User: The target is a bacterial DUF5615 domain-containing protein, and the binder is a nanobody.

Target sequence: MKLLLDENLSPKLPNRLSDLFPNSLHVRDVGMKATIDPIVWDYAKDNDLMIVSKDADMHDLSLVFGNPPKVIWFRLGNCSTLEIENLLRREFSAIKLFYEDENLSLLALS

Starting nanobody: DVQLVESGGGLVQPGGSLRLSCAASGFALSDYAAGWFRQAPGKEREFIGSISRDGGIIFYAVSEKGRFTISRDNSKNTLYLQMNSLRPEDTAVYYCAAGDFEELYFVPDYWGQGTLVTVSS

What does the site look like?

Expert: It combines a target strand, Ser105 to Leu109, with a helix carrying Ser93, Ala94, Leu97 and Phe98. The nanobody's CDR2 and adjoining framework pair with the strand through backbone hydrogen bonds, while CDR3 meets the helix. All structures and binding outcomes here are computed, not measured. Numbering is sequential along each chain, with no antibody scheme.

User: Would I regret ordering G55T+I58K?

Expert: Probably; predicted binding gets far worse. In the starting CDR2, Gly55's backbone hydrogen-bonds to target Arg75, and Ile58 pairs with and rests against target Ala108. The variant cannot be placed reliably. Lysine might be repelled by Arg75, but either mutation could be responsible.

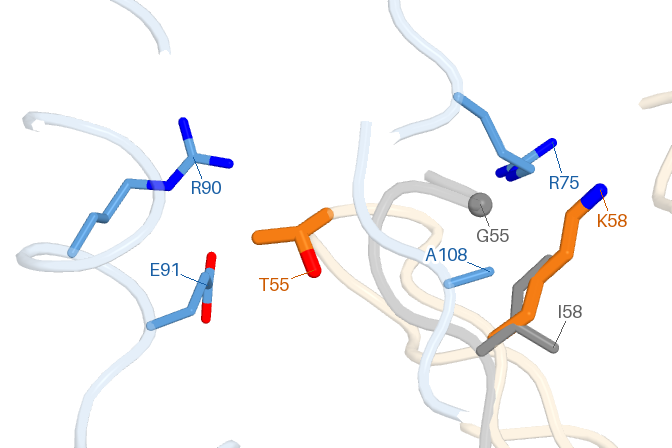
G55T+I58K is overlaid on the earlier pose, with old side chains gray, new ones orange, and target Arg75, Arg90, Glu91 and Ala108 blue. Only one of the repeated predictions is pictured each time, with dashes for its possible hydrogen bonds; the text goes by what most predictions agree on, which may be fewer bonds.

User: Does E103L+L104F make the nanobody stickier?

Expert: No, it is predicted to be less sticky. In CDR3, Glu103 grazes target Leu97, while Leu104 lies against target Ser93, Ala94 and Leu97. Removing a charge and adding a ring leaves no dependable pose to explain the loss.

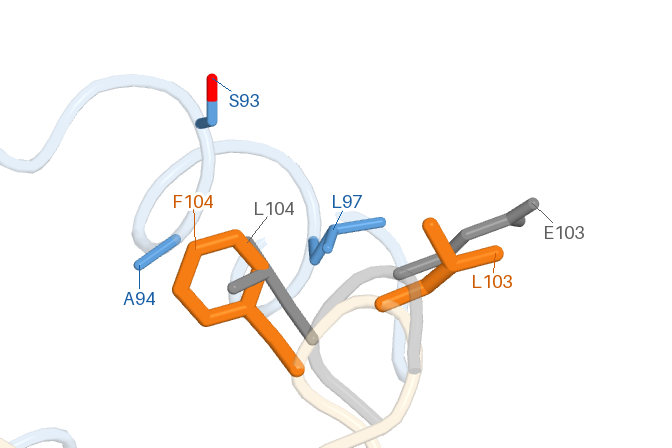
E103L+L104F is shown beside target Ser93, Ala94 and Leu97.

User: Does the G56I+I58V variant hold on as well as before?

Expert: No, its modelled hold is weaker. Binder Gly56 and Ile58 originally make backbone hydrogen bonds with target Ser110 and Ala108. The variant's placement is uncertain, though replacing flexible glycine with branched isoleucine could strain that pairing.

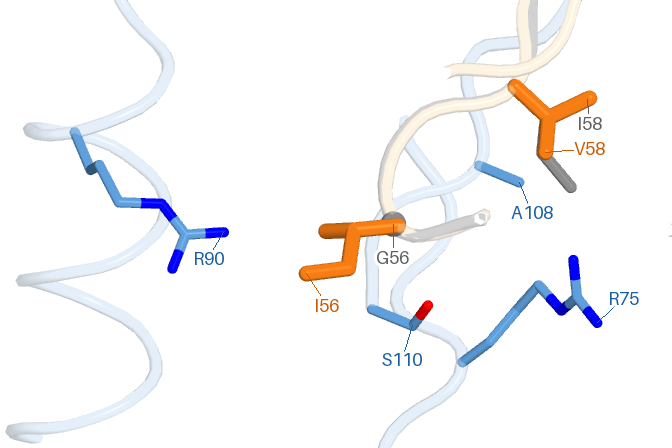
G56I+I58V appears with target Arg75, Arg90, Ala108 and Ser110.

User: Is I58L worse at binding than the incumbent, the best design so far?

Expert: Probably, according to the prediction. Leucine keeps binder Ile58's greasy character but moves its branch point, which may fit target Ala108 less well. No trustworthy pose confirms this.

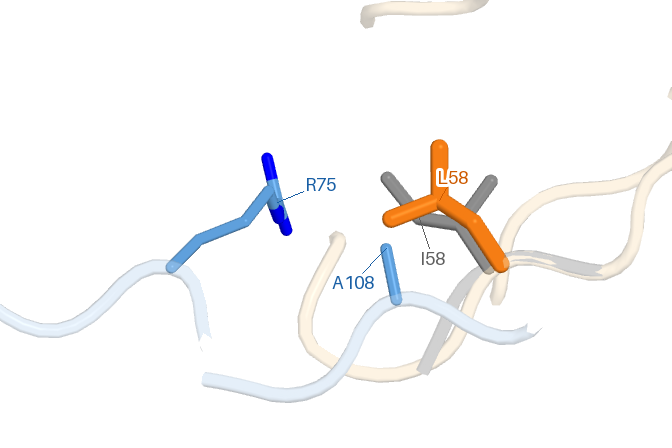
I58L is shown near target Arg75 and Ala108.

User: Does binding survive Y105W intact?

Expert: No, it is predicted to weaken. Tyr105 in CDR3 only brushes target Leu97. The larger tryptophan may be hard to accommodate, but its contacts are unresolved.

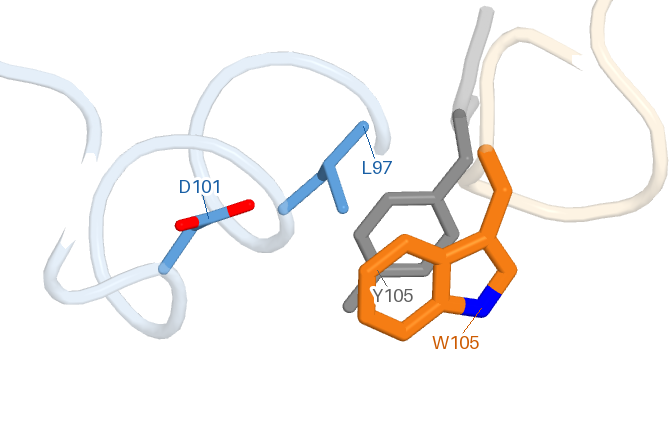
Y105W appears with target Leu97 and Asp101.

User: Pick the word for binding with E103D: stronger or weaker?

Expert: Stronger in the prediction, making this the new incumbent. Binder residue 103 keeps its negative charge and shortens by one carbon. It grazes target Leu97 both before and after, so its contacts do not explain the gain.

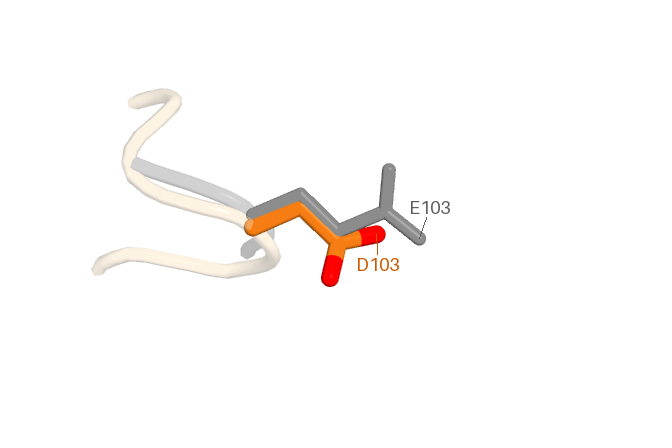
E103D is shown with no target residue close enough to draw.

User: Is I58A on top of that an order I'd regret?

Expert: Probably; computed binding gets worse. Alanine keeps the backbone bond to target Ala108 but loses isoleucine's packing there. Binder Phe59 and Tyr105 also come away from target Leu97, and a new hydrogen bond from binder Gly55 to target Ser110 apparently cannot compensate.

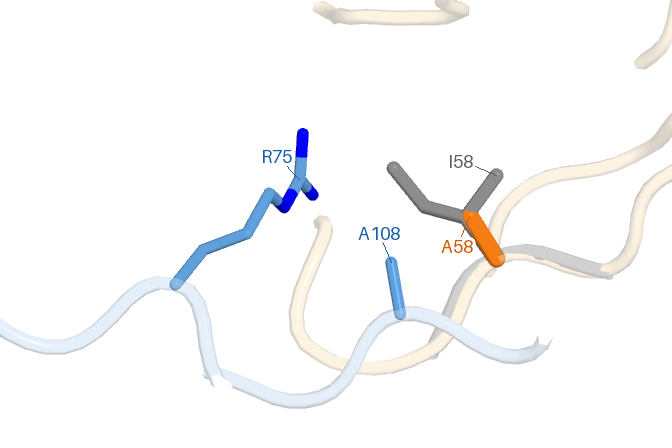
I58A appears beside target Arg75 and Ala108.

User: Is the binder stickier with L104Y+Y105R?

Expert: Yes, it is predicted to be stickier, and both mutations carry forward. The incumbent's Leu104 touches target Ser93 and Leu97; tyrosine also reaches Ala94. Binder Arg105 leans on Leu97 as Tyr105 does. Broader coverage of the helix may help, although this pair alone cannot assign credit.

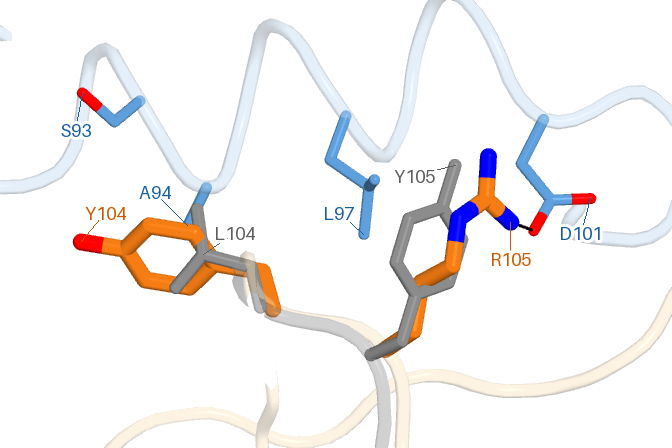
L104Y+Y105R is shown with target Ser93, Ala94, Leu97 and Asp101.

User: Does I57H+F59L still grip the target as well?

Expert: No, its expected grip is far weaker. In CDR2, Ile57 contacts target Glu91 and Leu109, while Phe59 nestles among target Leu97, Phe98, Leu104 and Leu107. No reliable pose emerges. A more polar residue at 57 and a smaller one at 59 plausibly undermine this largely hydrophobic patch.

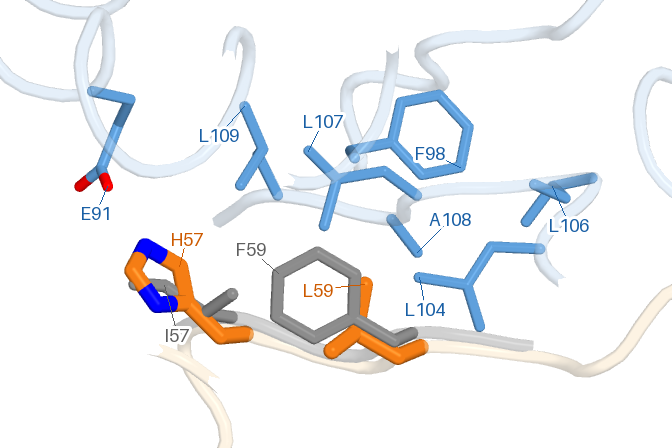
I57H+F59L appears with target Glu91, Phe98, Leu104, Leu107 and Leu109 among the residues drawn.

User: Does Y104G bind worse than the incumbent?

Expert: Yes, far worse in the prediction. Binder Tyr104 covers target Ser93, Ala94 and Leu97, whereas glycine scarcely reaches Leu97. Binder Phe59 and Arg105 lose their Leu97 packing too, suggesting that the ring helps support its neighbours.

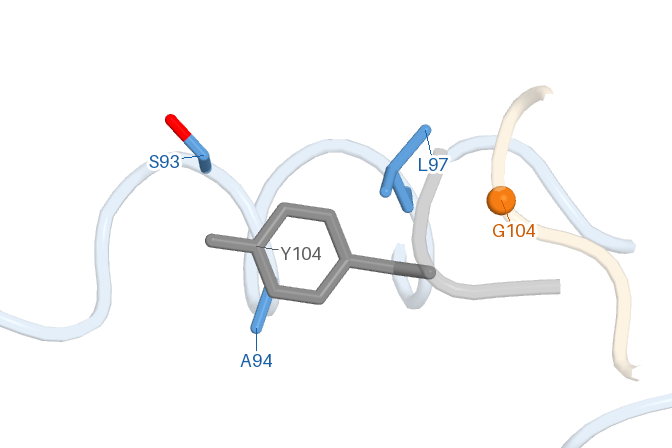
Y104G is shown against target Ser93, Ala94 and Leu97.

User: Does binding come through D103Y intact?

Expert: No, modelled binding weakens. Like aspartate, tyrosine only skims target Leu97, so its bulk adds little contact. Binder Ile58 gains packing against target Arg75, but binder Arg105 loses its own against Leu97, which may matter more.

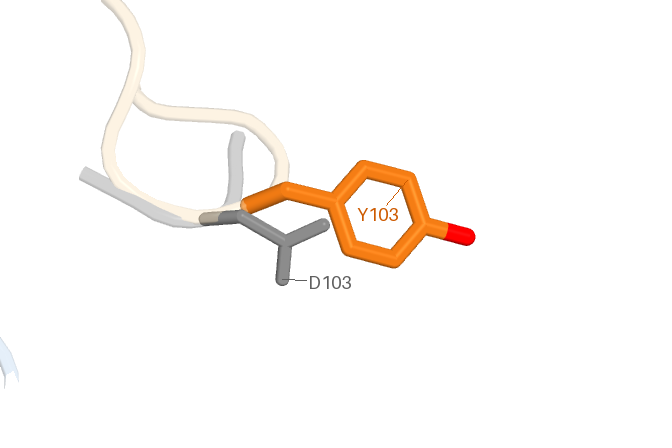
D103Y appears with no target residue near enough to draw.

User: Stronger or weaker with D103G+R105W?

Expert: Much weaker, as predicted. The incumbent's Asp103 lightly touches target Leu97 and its Arg105 rests on it; the variant has no credible placement. Added flexibility and a bulky ring might unsettle CDR3, but their effects cannot be separated.

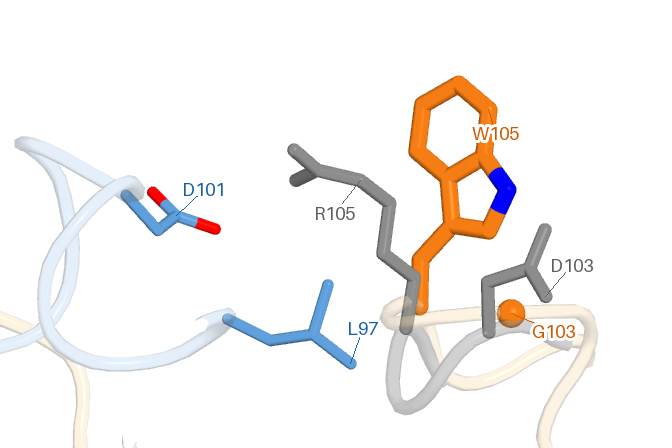
D103G+R105W is shown near target Leu97 and Asp101.

User: Would I regret ordering G56S+D103E?

Expert: Not really; predicted binding is about unchanged, and the incumbent stays. Binder Ser56 keeps glycine's backbone bond to target Ser110, residue 103 still grazes target Leu97, and binder Ile58 gains packing on target Ala108. Since aspartate outranks glutamate in the single mutation, serine may be offsetting a loss.

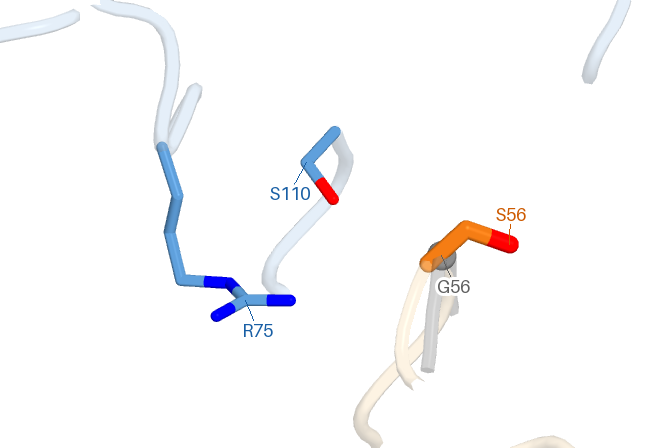
G56S appears with target Arg75 and Ser110.

User: Does Y104L make it stickier?

Expert: No, less sticky by the computation. Leucine retains target Ser93 and Leu97 but gives up Ala94. This isolates one half of L104Y+Y105R and supports a contribution from tyrosine itself, probably through its longer reach across the helix.

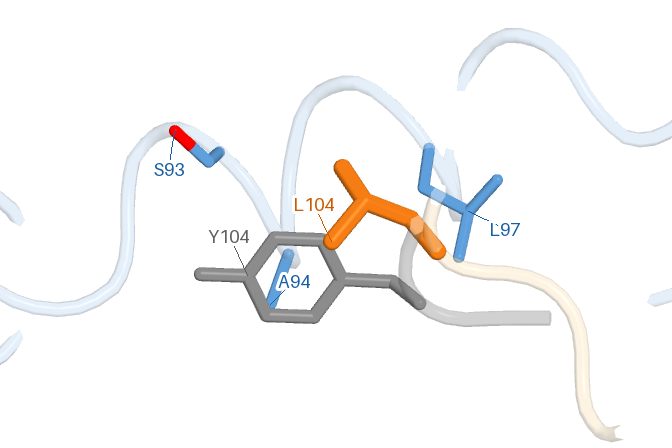
Y104L is shown beside target Ser93, Ala94 and Leu97.

User: Does the F59I+Y104V variant hold on as well as the incumbent?

Expert: No, it is predicted to hold far less well. Binder Ile59 keeps target Leu104 and Leu107 but loses Leu97 and Phe98. Binder Val104 trades target Ser93 for target Leu104. Elsewhere some contacts form, while binder Ile57 leaves target Glu91 and binder Arg105 leaves Leu97. These smaller branched residues seem unable to replace the two rings, though each one's share is unknown.

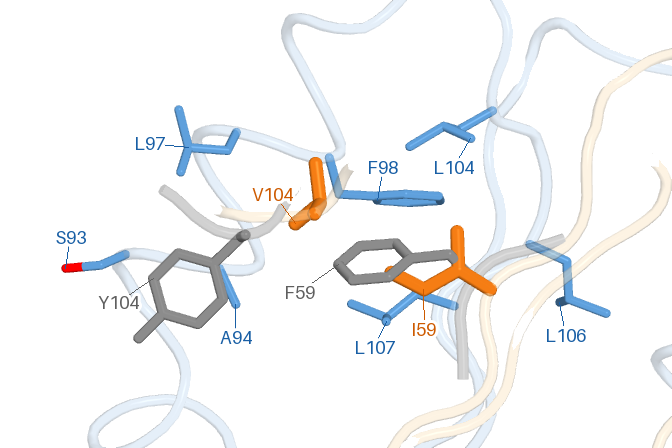
F59I+Y104V appears with target Ser93, Ala94, Leu97, Phe98, Leu104, Leu106 and Leu107.

User: Is R105E a worse binder than the incumbent?

Expert: Yes, it is expected to be worse. Arginine's long side chain lies against target Leu97, which glutamate hardly touches. The reversed charge may also be unwelcome near target Asp101.

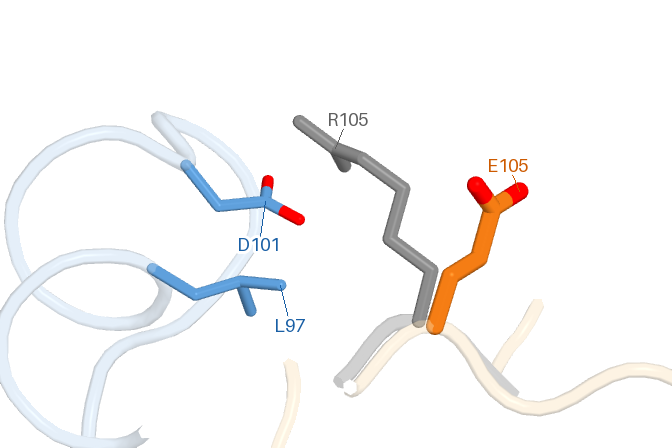
R105E is shown with target Leu97 and Asp101.

User: Does binding stay intact with Y104S?

Expert: No, it weakens in the model. Serine keeps target Leu97 but loses Ser93 and Ala94, and binder Phe59 and Arg105 slip off Leu97. A hydroxyl without the ring appears insufficient.

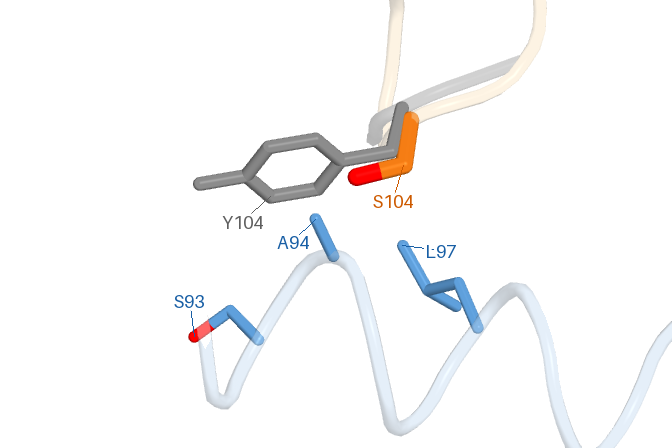
Y104S appears against target Ser93, Ala94 and Leu97.

User: Which word fits G56S+D100T: stronger or weaker?

Expert: Stronger by prediction, so it becomes the incumbent. Binder Ser56 preserves the backbone bond to target Ser110, and CDR3 residue 100 has no consistent target contact as either aspartate or threonine. These contacts do not explain the gain, and neither mutation is tested alone.

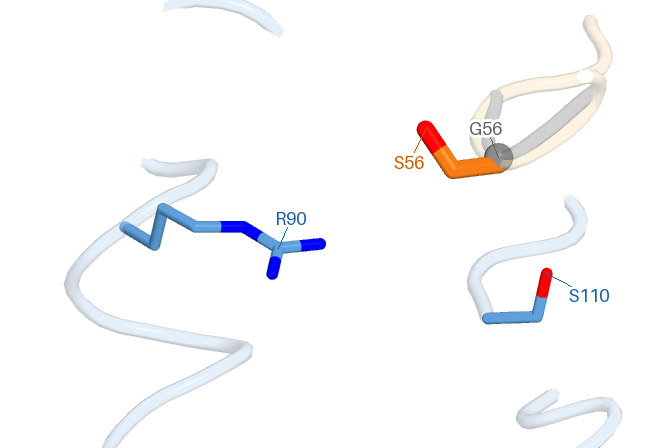
G56S is shown near target Arg90 and Ser110.

User: Which design is best overall?

Expert: The one carrying G56S+D100T+E103D+L104Y+Y105R. Its predicted binding is far better than the starting nanobody's, with moderate confidence in the modelled interface.

Final sequence: DVQLVESGGGLVQPGGSLRLSCAASGFALSDYAAGWFRQAPGKEREFIGSISRDGSIIFYAVSEKGRFTISRDNSKNTLYLQMNSLRPEDTAVYYCAAGTFEDYRFVPDYWGQGTLVTVSS

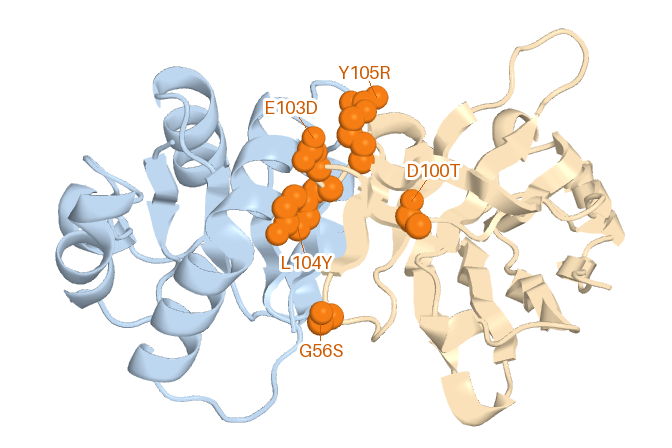
The whole final complex shows the target in pale blue, the binder in pale orange, and side chains that differ from the start as orange spheres.

User: What does this target want from a binder?

Expert: The predictions favor backbone pairing along the target strand, supported by hydrophobic packing. Binder residues 56, 58, 60, 61 and 62 supply hydrogen bonds to the stretch from target Asn103 to Ser110. Isoleucine is preferred at binder position 58. Binder Ile57 and Phe59 are worth keeping, with the ring bridging strand and helix, although that evidence comes from paired mutations.

In CDR3, they favor Tyr104 across target Ser93, Ala94 and Leu97, and a short, acidic Asp103. Binder Arg105 rests on Leu97 and, in the final model, forms a salt bridge with target Asp101. Binder Ser56 and Thr100 are favored as a pair.

On the binder, the predictions argue against shrinking 58 or 104, placing tyrosine at 103, putting glutamate or tryptophan at 105, and combinations that remove Phe59's ring.